The target was a bacterial DUF4387 domain-containing protein, with this sequence: MRTVPLTELAAVIRSKNAGPYELTLDIIFKREADYLFLKEAGFFTRELFARLYGIAPDQVLNVVYFDPAAAVKATLVRPLVSGALGDTDIYGAQQHAPLLALQVPSPGSGS

The starting design was a 71-residue minibinder: GLNMSPETQKILAFMIEVYNYFKEGLDPGNGPFTEEEMINMMNYRVPSFKKMSLEDKRELYRILLEEVKQQ

Modelled complex:
Amino acid sequence: MRTVPLTELAAVIRSKNAGPYELTLDIIFKREADYLFLKEAGFFTRELFARLYGIAPDQVLNVVYFDPAAAVKATLVRPLVSGALGDTDIYGAQQHAPLLALQVPSPGSGS
Amino acid sequence: GLNMSPETQKILAFMIEVYNYFKEGLDPGNGPFTEEEMINMMNYRVPSFKKMSLEDKRELYRILLEEVKQQ
């Protein structure tokens, strides 16, 4: 199976803060076919996001496939803690970096 | 302004649905999409939107922002 960078398939990859302790990650695909292939393969899982962010799987609060936008949305407990309650990365928008290096399976060649 | 034909109204309704889905849970004041992000995603999702002029796409995004602000 060939792999390609997620950045090649995604129109949008981003992160945003969701309240004081949570981070959302959004991946919106360019092509519905790529989205459906990865959805049917079950590629985006709690375990995947946990591994990418160095957190326990139960700290990935949900992973949702949103068919209308060909999108995957993950919500997780924020991995960067400075030790004080309420300490947050108010920007949150640069915390998608682990996704920028992600390789994903692609059906495009050979099939 | 932009003509709100039945097709354009359906496009706007879809844009509102997507906007509200991705806004859920975000901090107040954080929009889920920049203009560029929304246009880029819509170009890939909706063929009738892709065929619109850039000027009309931008106007529709401004209308989207007014609609979601009223909610």

The site lay mostly on the target's strands, where a nonpolar patch formed by I28, V64, F66 and A71 sat alongside the charged residues R14, K16, D26 and K73. The binder's first helix laid F14 and V18 against target P68 and A69, and Y21 and F22 against the strands. The following loop ran past target R14, K16 and G19, and the second helix reached target A11, I28 and K30. All structures and outcomes described here were computed, and none was measured in an assay.

The first candidate, V18W in the binder's first helix, was strongly disfavored by the calculation relative to the start. Valine had rested against target A69, whereas the tryptophan variant could not be placed reliably on the target. The indole may have been too large for this spot, though there were no trustworthy new contacts to confirm that.

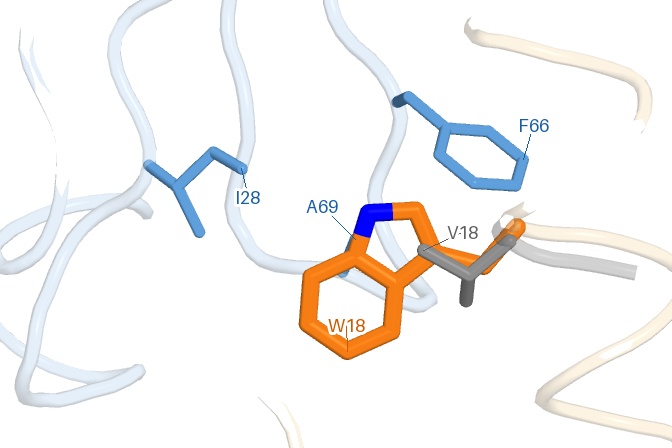
Binder change V18W is shown near target I28, F66 and A69, with the old side chain in gray, the new one in orange and target residues in blue. Only one of the repeated predictions is pictured each time, with dashes for its possible hydrogen bonds; only those that persist from model to model count as bonds in the text.

N40I, in the second helix, was predicted to be highly beneficial. Asparagine had hydrogen-bonded to the backbone of target A11, and isoleucine made a nonpolar contact with that residue instead. A hydrogen bond that competes with water can be worth little, so covering the alanine was plausibly the better trade. This candidate became the running best, and I40 was carried forward.

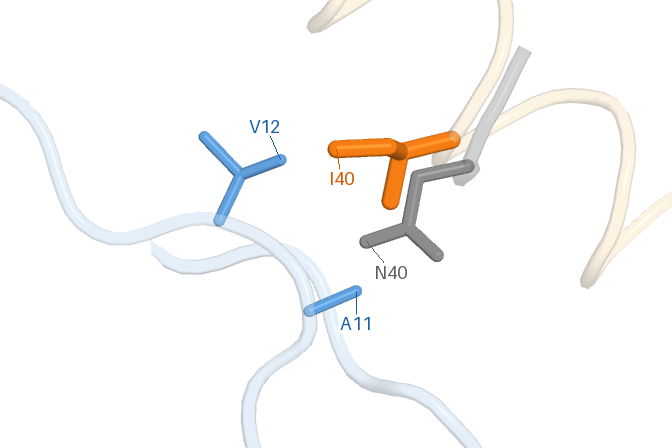
Binder change N40I is shown beside target A11 and V12.

In the binder's loop, F33L was expected to hurt. Phenylalanine had spanned target R14 and I28, but leucine reached only I28. The binder shifted, gaining contacts through its E17 and N30 while its F22 left target F66 and A69. The broad ring probably helped hold the binder in register.

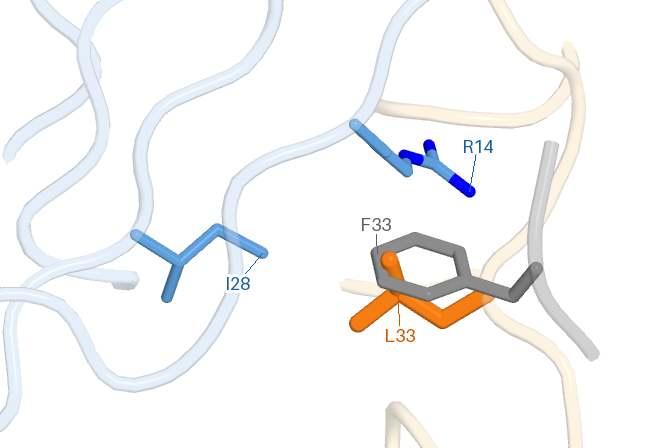
Binder change F33L is shown with target R14 and I28.

The calculation strongly disfavored D27Y, also in the loop. Aspartate's hydrogen bond to the backbone of target G19 disappeared, and tyrosine settled against target L61, N62 and T75. The binder moved, and its Y21 lost hold of target K73. Accommodating the ring on a different patch seems to have disturbed the existing fit.

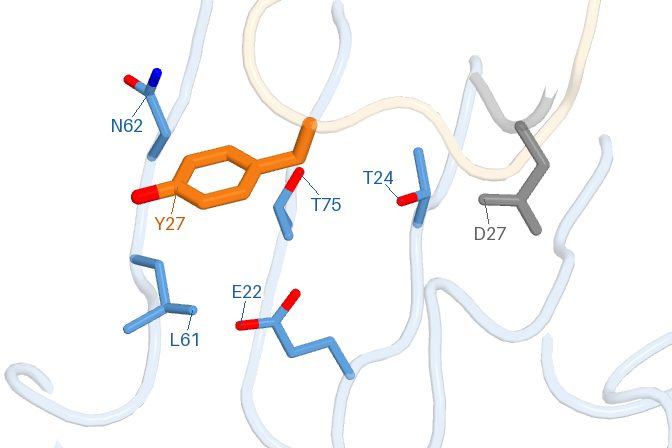
Binder change D27Y is shown near target L61, N62 and T75, with the old binder superimposed on the new pose.

Y21L, in the first helix, was predicted to be deleterious. Tyrosine had lain against target F66 and K73. Leucine kept the F66 contact and a hydrogen bond from its own backbone to K73, but its side chain no longer met the lysine, suggesting that it covered too little of this surface.

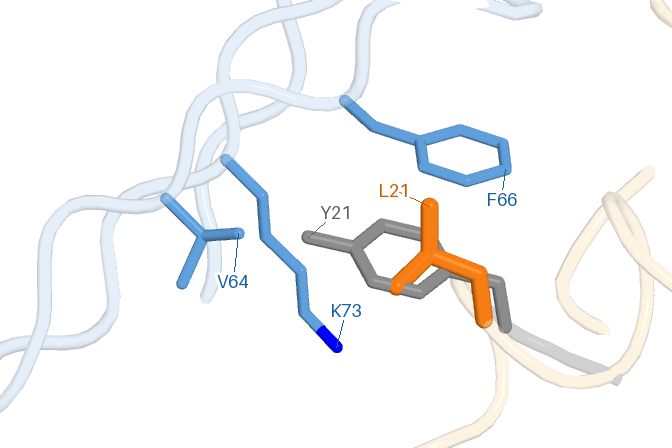
Binder change Y21L is shown with target V64, F66 and K73.

At the same position, Y21F was favored by the calculation. Phenylalanine preserved tyrosine's interactions with target F66 and K73 and added target V64. The two side chains differ only by a hydroxyl, whose removal probably let the ring sit more comfortably against nonpolar neighbors. The running best now carried N40I and Y21F.

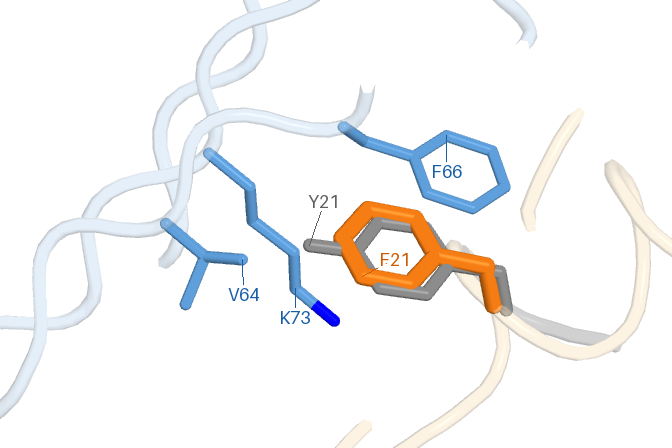
Binder change Y21F is shown with target V64, F66 and K73.

The loop change L26V was predicted to be neutral. Valine leaned on target K16 as leucine had, so a somewhat smaller aliphatic side chain appeared sufficient. The running best kept L26.

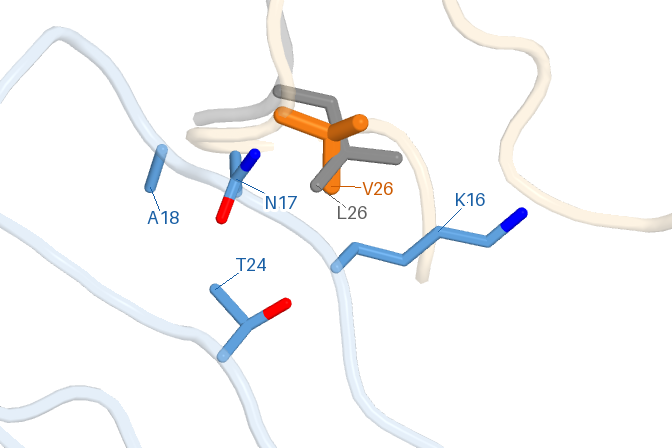
Binder change L26V is shown near target K16, N17, A18 and T24.

E37V, in the second helix, was expected to hurt. Glutamate had formed a salt bridge with target R14, whereas valine touched target V12. Elsewhere, binder E17 gained a contact with target F66 and binder F22 lost one. The new nonpolar contact apparently did not repay the loss of the charge pair.

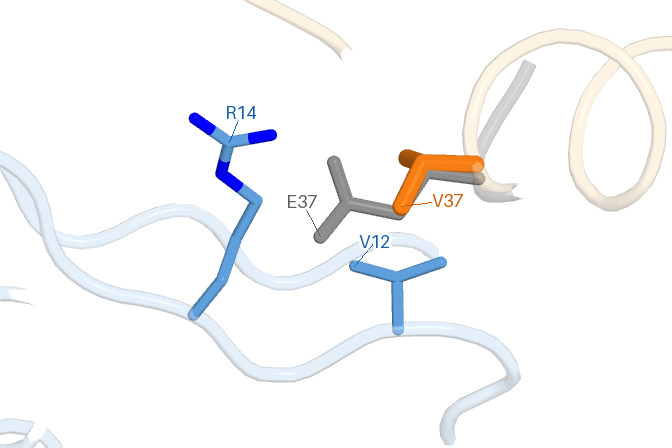
Binder change E37V is shown beside target V12 and R14.

The candidate with D27L in the loop was neither favored nor disfavored by the calculation. Leucine gave up the hydrogen bond to the backbone of target G19 but lay against that glycine. The bond therefore seemed replaceable, and the earlier penalty for tyrosine more likely came from its bulk and the accompanying shift. D27 stayed in the running best.

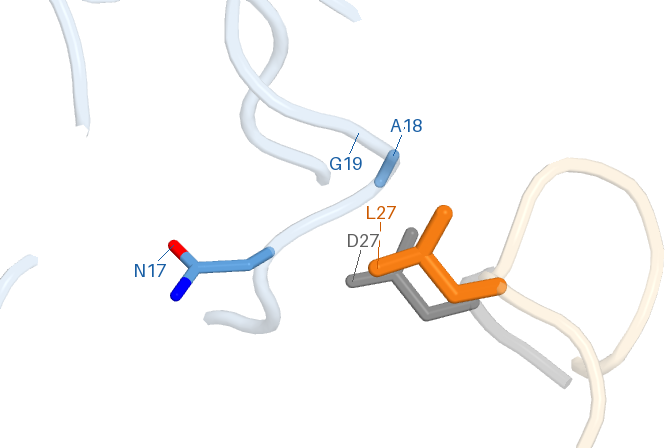
Binder change D27L is shown with target N17, A18 and G19.

R45L, in the second helix, was predicted to be severely deleterious. Arginine had hydrogen-bonded to the backbones of target F29, K30 and A69 while lying against A69 and A70. Leucine retained only a nonpolar contact with A69. A guanidinium group can donate hydrogen bonds to neighboring carbonyls, and losing that network was the likely cost.

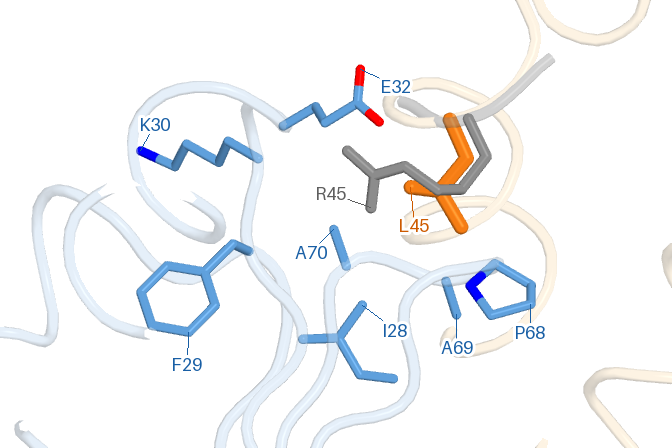
Binder change R45L is shown among target F29, K30, A69 and A70.

In the first helix, F22L was strongly disfavored. Phenylalanine had sat among target D26, I28, F66 and A71, and leucine kept only D26 from that group, although its backbone gained a hydrogen bond to target K73. Binder F33 also left target R14, and binder R45 left target A70. Underfilling this central patch appeared to loosen the surrounding interface too.

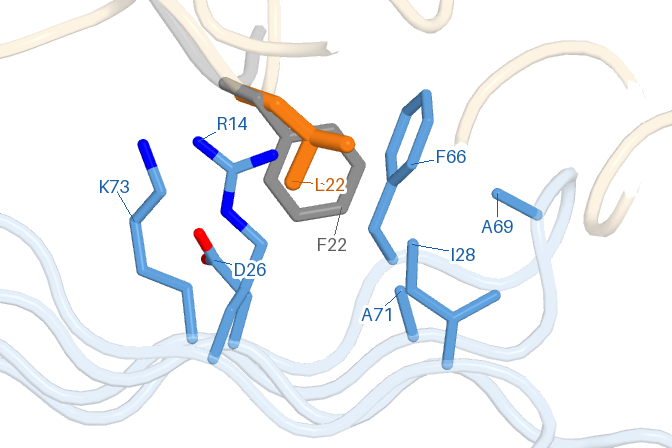
Binder change F22L is shown among target D26, I28, F66, A71 and K73.

G25Y, in the loop, was expected to hurt badly. Glycine had only grazed target A18 and G19, and tyrosine merely brushed target N62 and K73, so the contacts did not explain the result. One possibility is that the loop needed a backbone conformation that glycine adopts more easily than other residues.

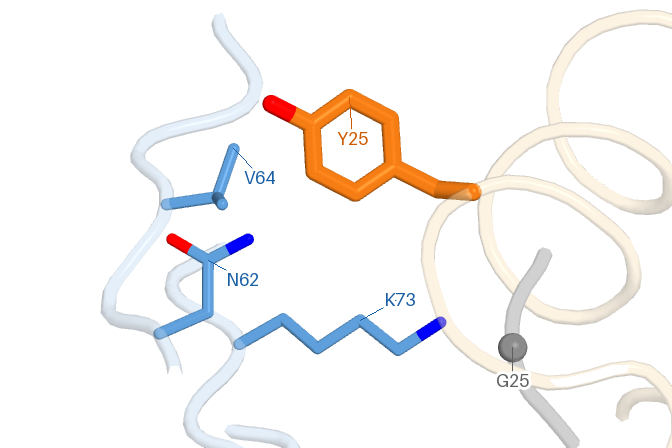
Binder change G25Y is shown near target N62, V64 and K73, with the old binder superimposed on the new pose.

The calculation heavily disfavored F21I in the first helix. Isoleucine held on to target F66, and its backbone still bonded to target K73, but the ring's contacts with target V64 and K73 were gone. As with leucine, an aliphatic group seemed unable to span the surface. Branching at the beta carbon may also have suited the helix poorly.

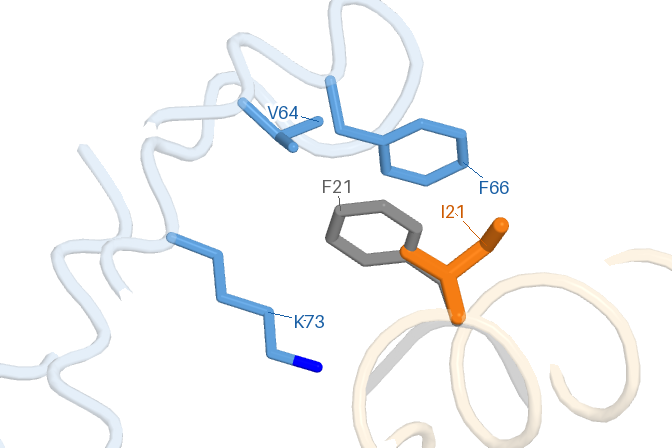
Binder change F21I is shown with target V64, F66 and K73.

R45F, in the second helix, was predicted to be highly deleterious. Phenylalanine kept arginine's contacts with target A69 and A70 but could not make its hydrogen bonds to the target backbone. Taken with R45L, this suggested that the polar tip of arginine mattered and that bulk could not substitute for it.

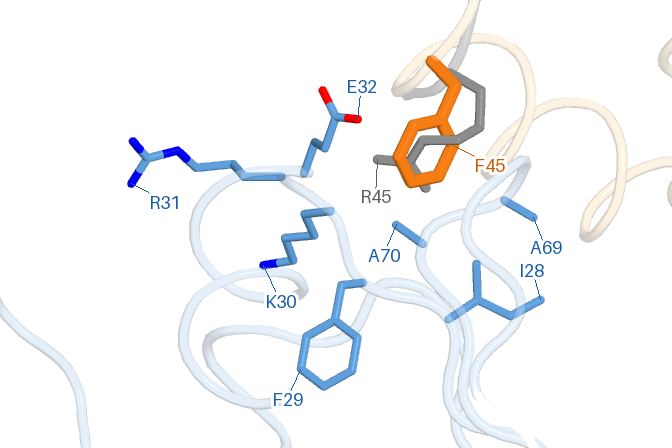
Binder change R45F is shown among target F29, K30, A69 and A70.

Adding a hydroxyl in the first helix through F22Y was expected to hurt greatly. Tyrosine still met target D26 and F66, but exchanged target I28 and A71 for K73. Binder F21 lost its backbone hydrogen bond to K73, and binder F33 lost contact with target R14. The hydroxyl probably displaced the ring from its nonpolar seat, so being aromatic was not enough here.

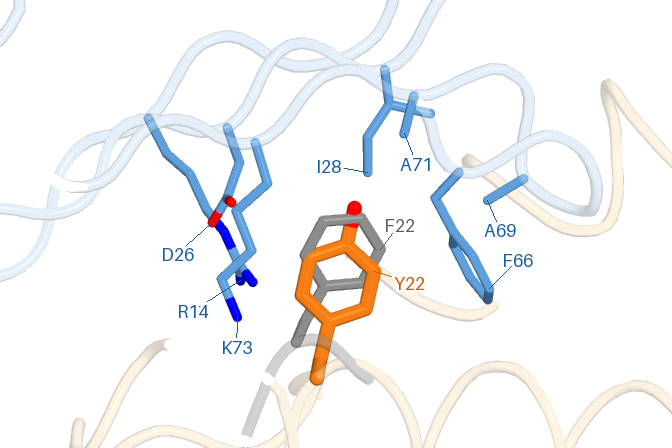
Binder change F22Y is shown among target D26, I28, F66, A71 and K73.

L26D, in the loop, was disfavored by the calculation. Aspartate kept leucine's contact with target K16 and added salt bridges to target K16 and K73 and a hydrogen bond to target T24. Those contacts alone would have suggested a gain. Stripping water from a carboxylate is costly, however, and that cost may have outweighed the new bonds.

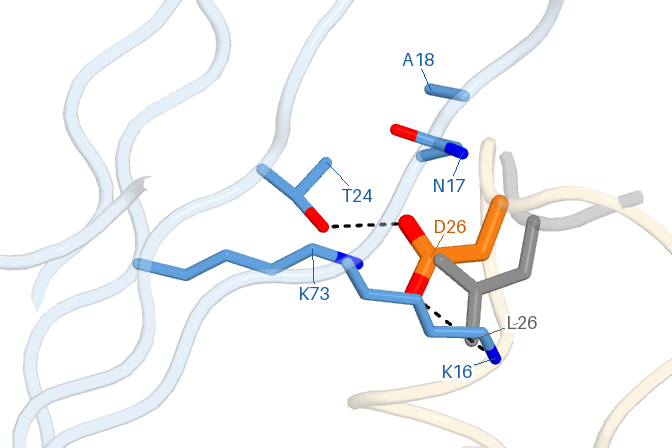
Binder change L26D is shown with target K16, T24 and K73.

Further along the loop, N30E was expected to help. Asparagine had made only glancing contact with target N17, whereas glutamate lay against target K16 and formed a salt bridge with it. The longer side chain plausibly reached the charge while leaving binder L26 in place against the same lysine. N30E joined N40I and Y21F in the running best.

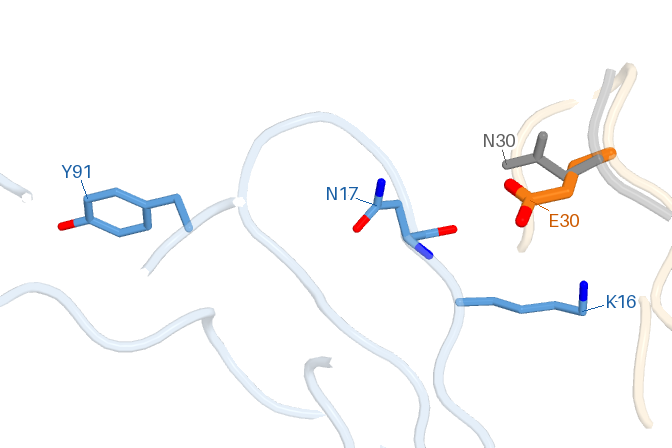
Binder change N30E is shown near target K16, N17 and Y91.

The loop change L26F was predicted to be strongly deleterious. Phenylalanine touched target K16 just as leucine had, so the contacts offered no explanation. Since valine was tolerated and aspartate was not, the position seemed to prefer a modest aliphatic group, and a rigid ring may have crowded it.

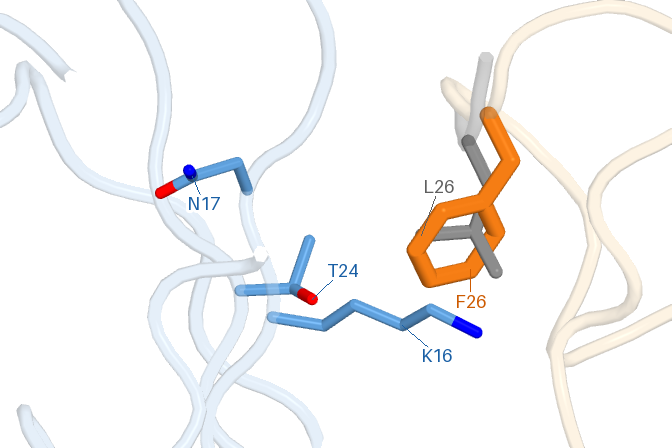
Binder change L26F is shown with target K16, N17 and T24.

F21I in the first helix, now made with E30 present, was strongly disfavored again. The side-chain contacts with target V64 and K73 were lost as before. Binder V18 and F22 also left target A69 and I28, respectively, while binder E17 and I40 gained contacts with target F66 and A11. The added salt bridge in the loop evidently did not make the ring dispensable.

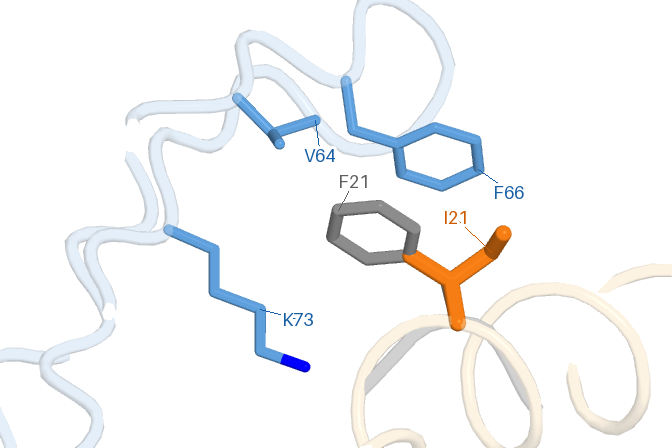
Binder change F21I is shown beside target V64, F66 and K73.

The best design overall combined Y21F, N30E and N40I, and the calculation strongly favored it over the start: GLNMSPETQKILAFMIEVYNFFKEGLDPGEGPFTEEEMIIMMNYRVPSFKKMSLEDKRELYRILLEEVKQQ

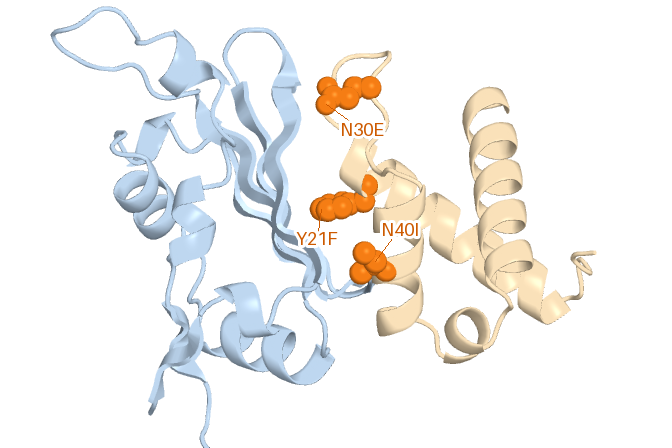
The whole final complex is shown with the target in pale blue, the binder in pale orange and the side chains that differ from the start as orange spheres.

Its interface was modelled with confidence, and across the series the predictions favored a nonpolar center with well-placed polar partners around it. On the binder, that meant phenylalanine at position 21 to span target V64, F66 and K73, at 22 to fill the patch around target I28 and A71, and at 33 to bridge target R14 and I28. Arginine was preferred at binder position 45 for hydrogen bonds to the target backbone, and glutamate at 30 and 37 to pair with target K16 and R14. Isoleucine was much preferred to asparagine at binder position 40, although its contact with target A11 was absent from the final model, leaving the reason uncertain.

The predictions also favored keeping binder V18 and G25 over large rings and using leucine or valine at 26, while position 27 accepted aspartate or leucine. They argued against aromatic bulk at binder positions 25 to 27, a hydroxyl on the rings at 21 and 22, aliphatic replacements at 21, 22 and 33, nonpolar replacements at 37 and 45, and aspartate at 26, even with target lysines within its reach.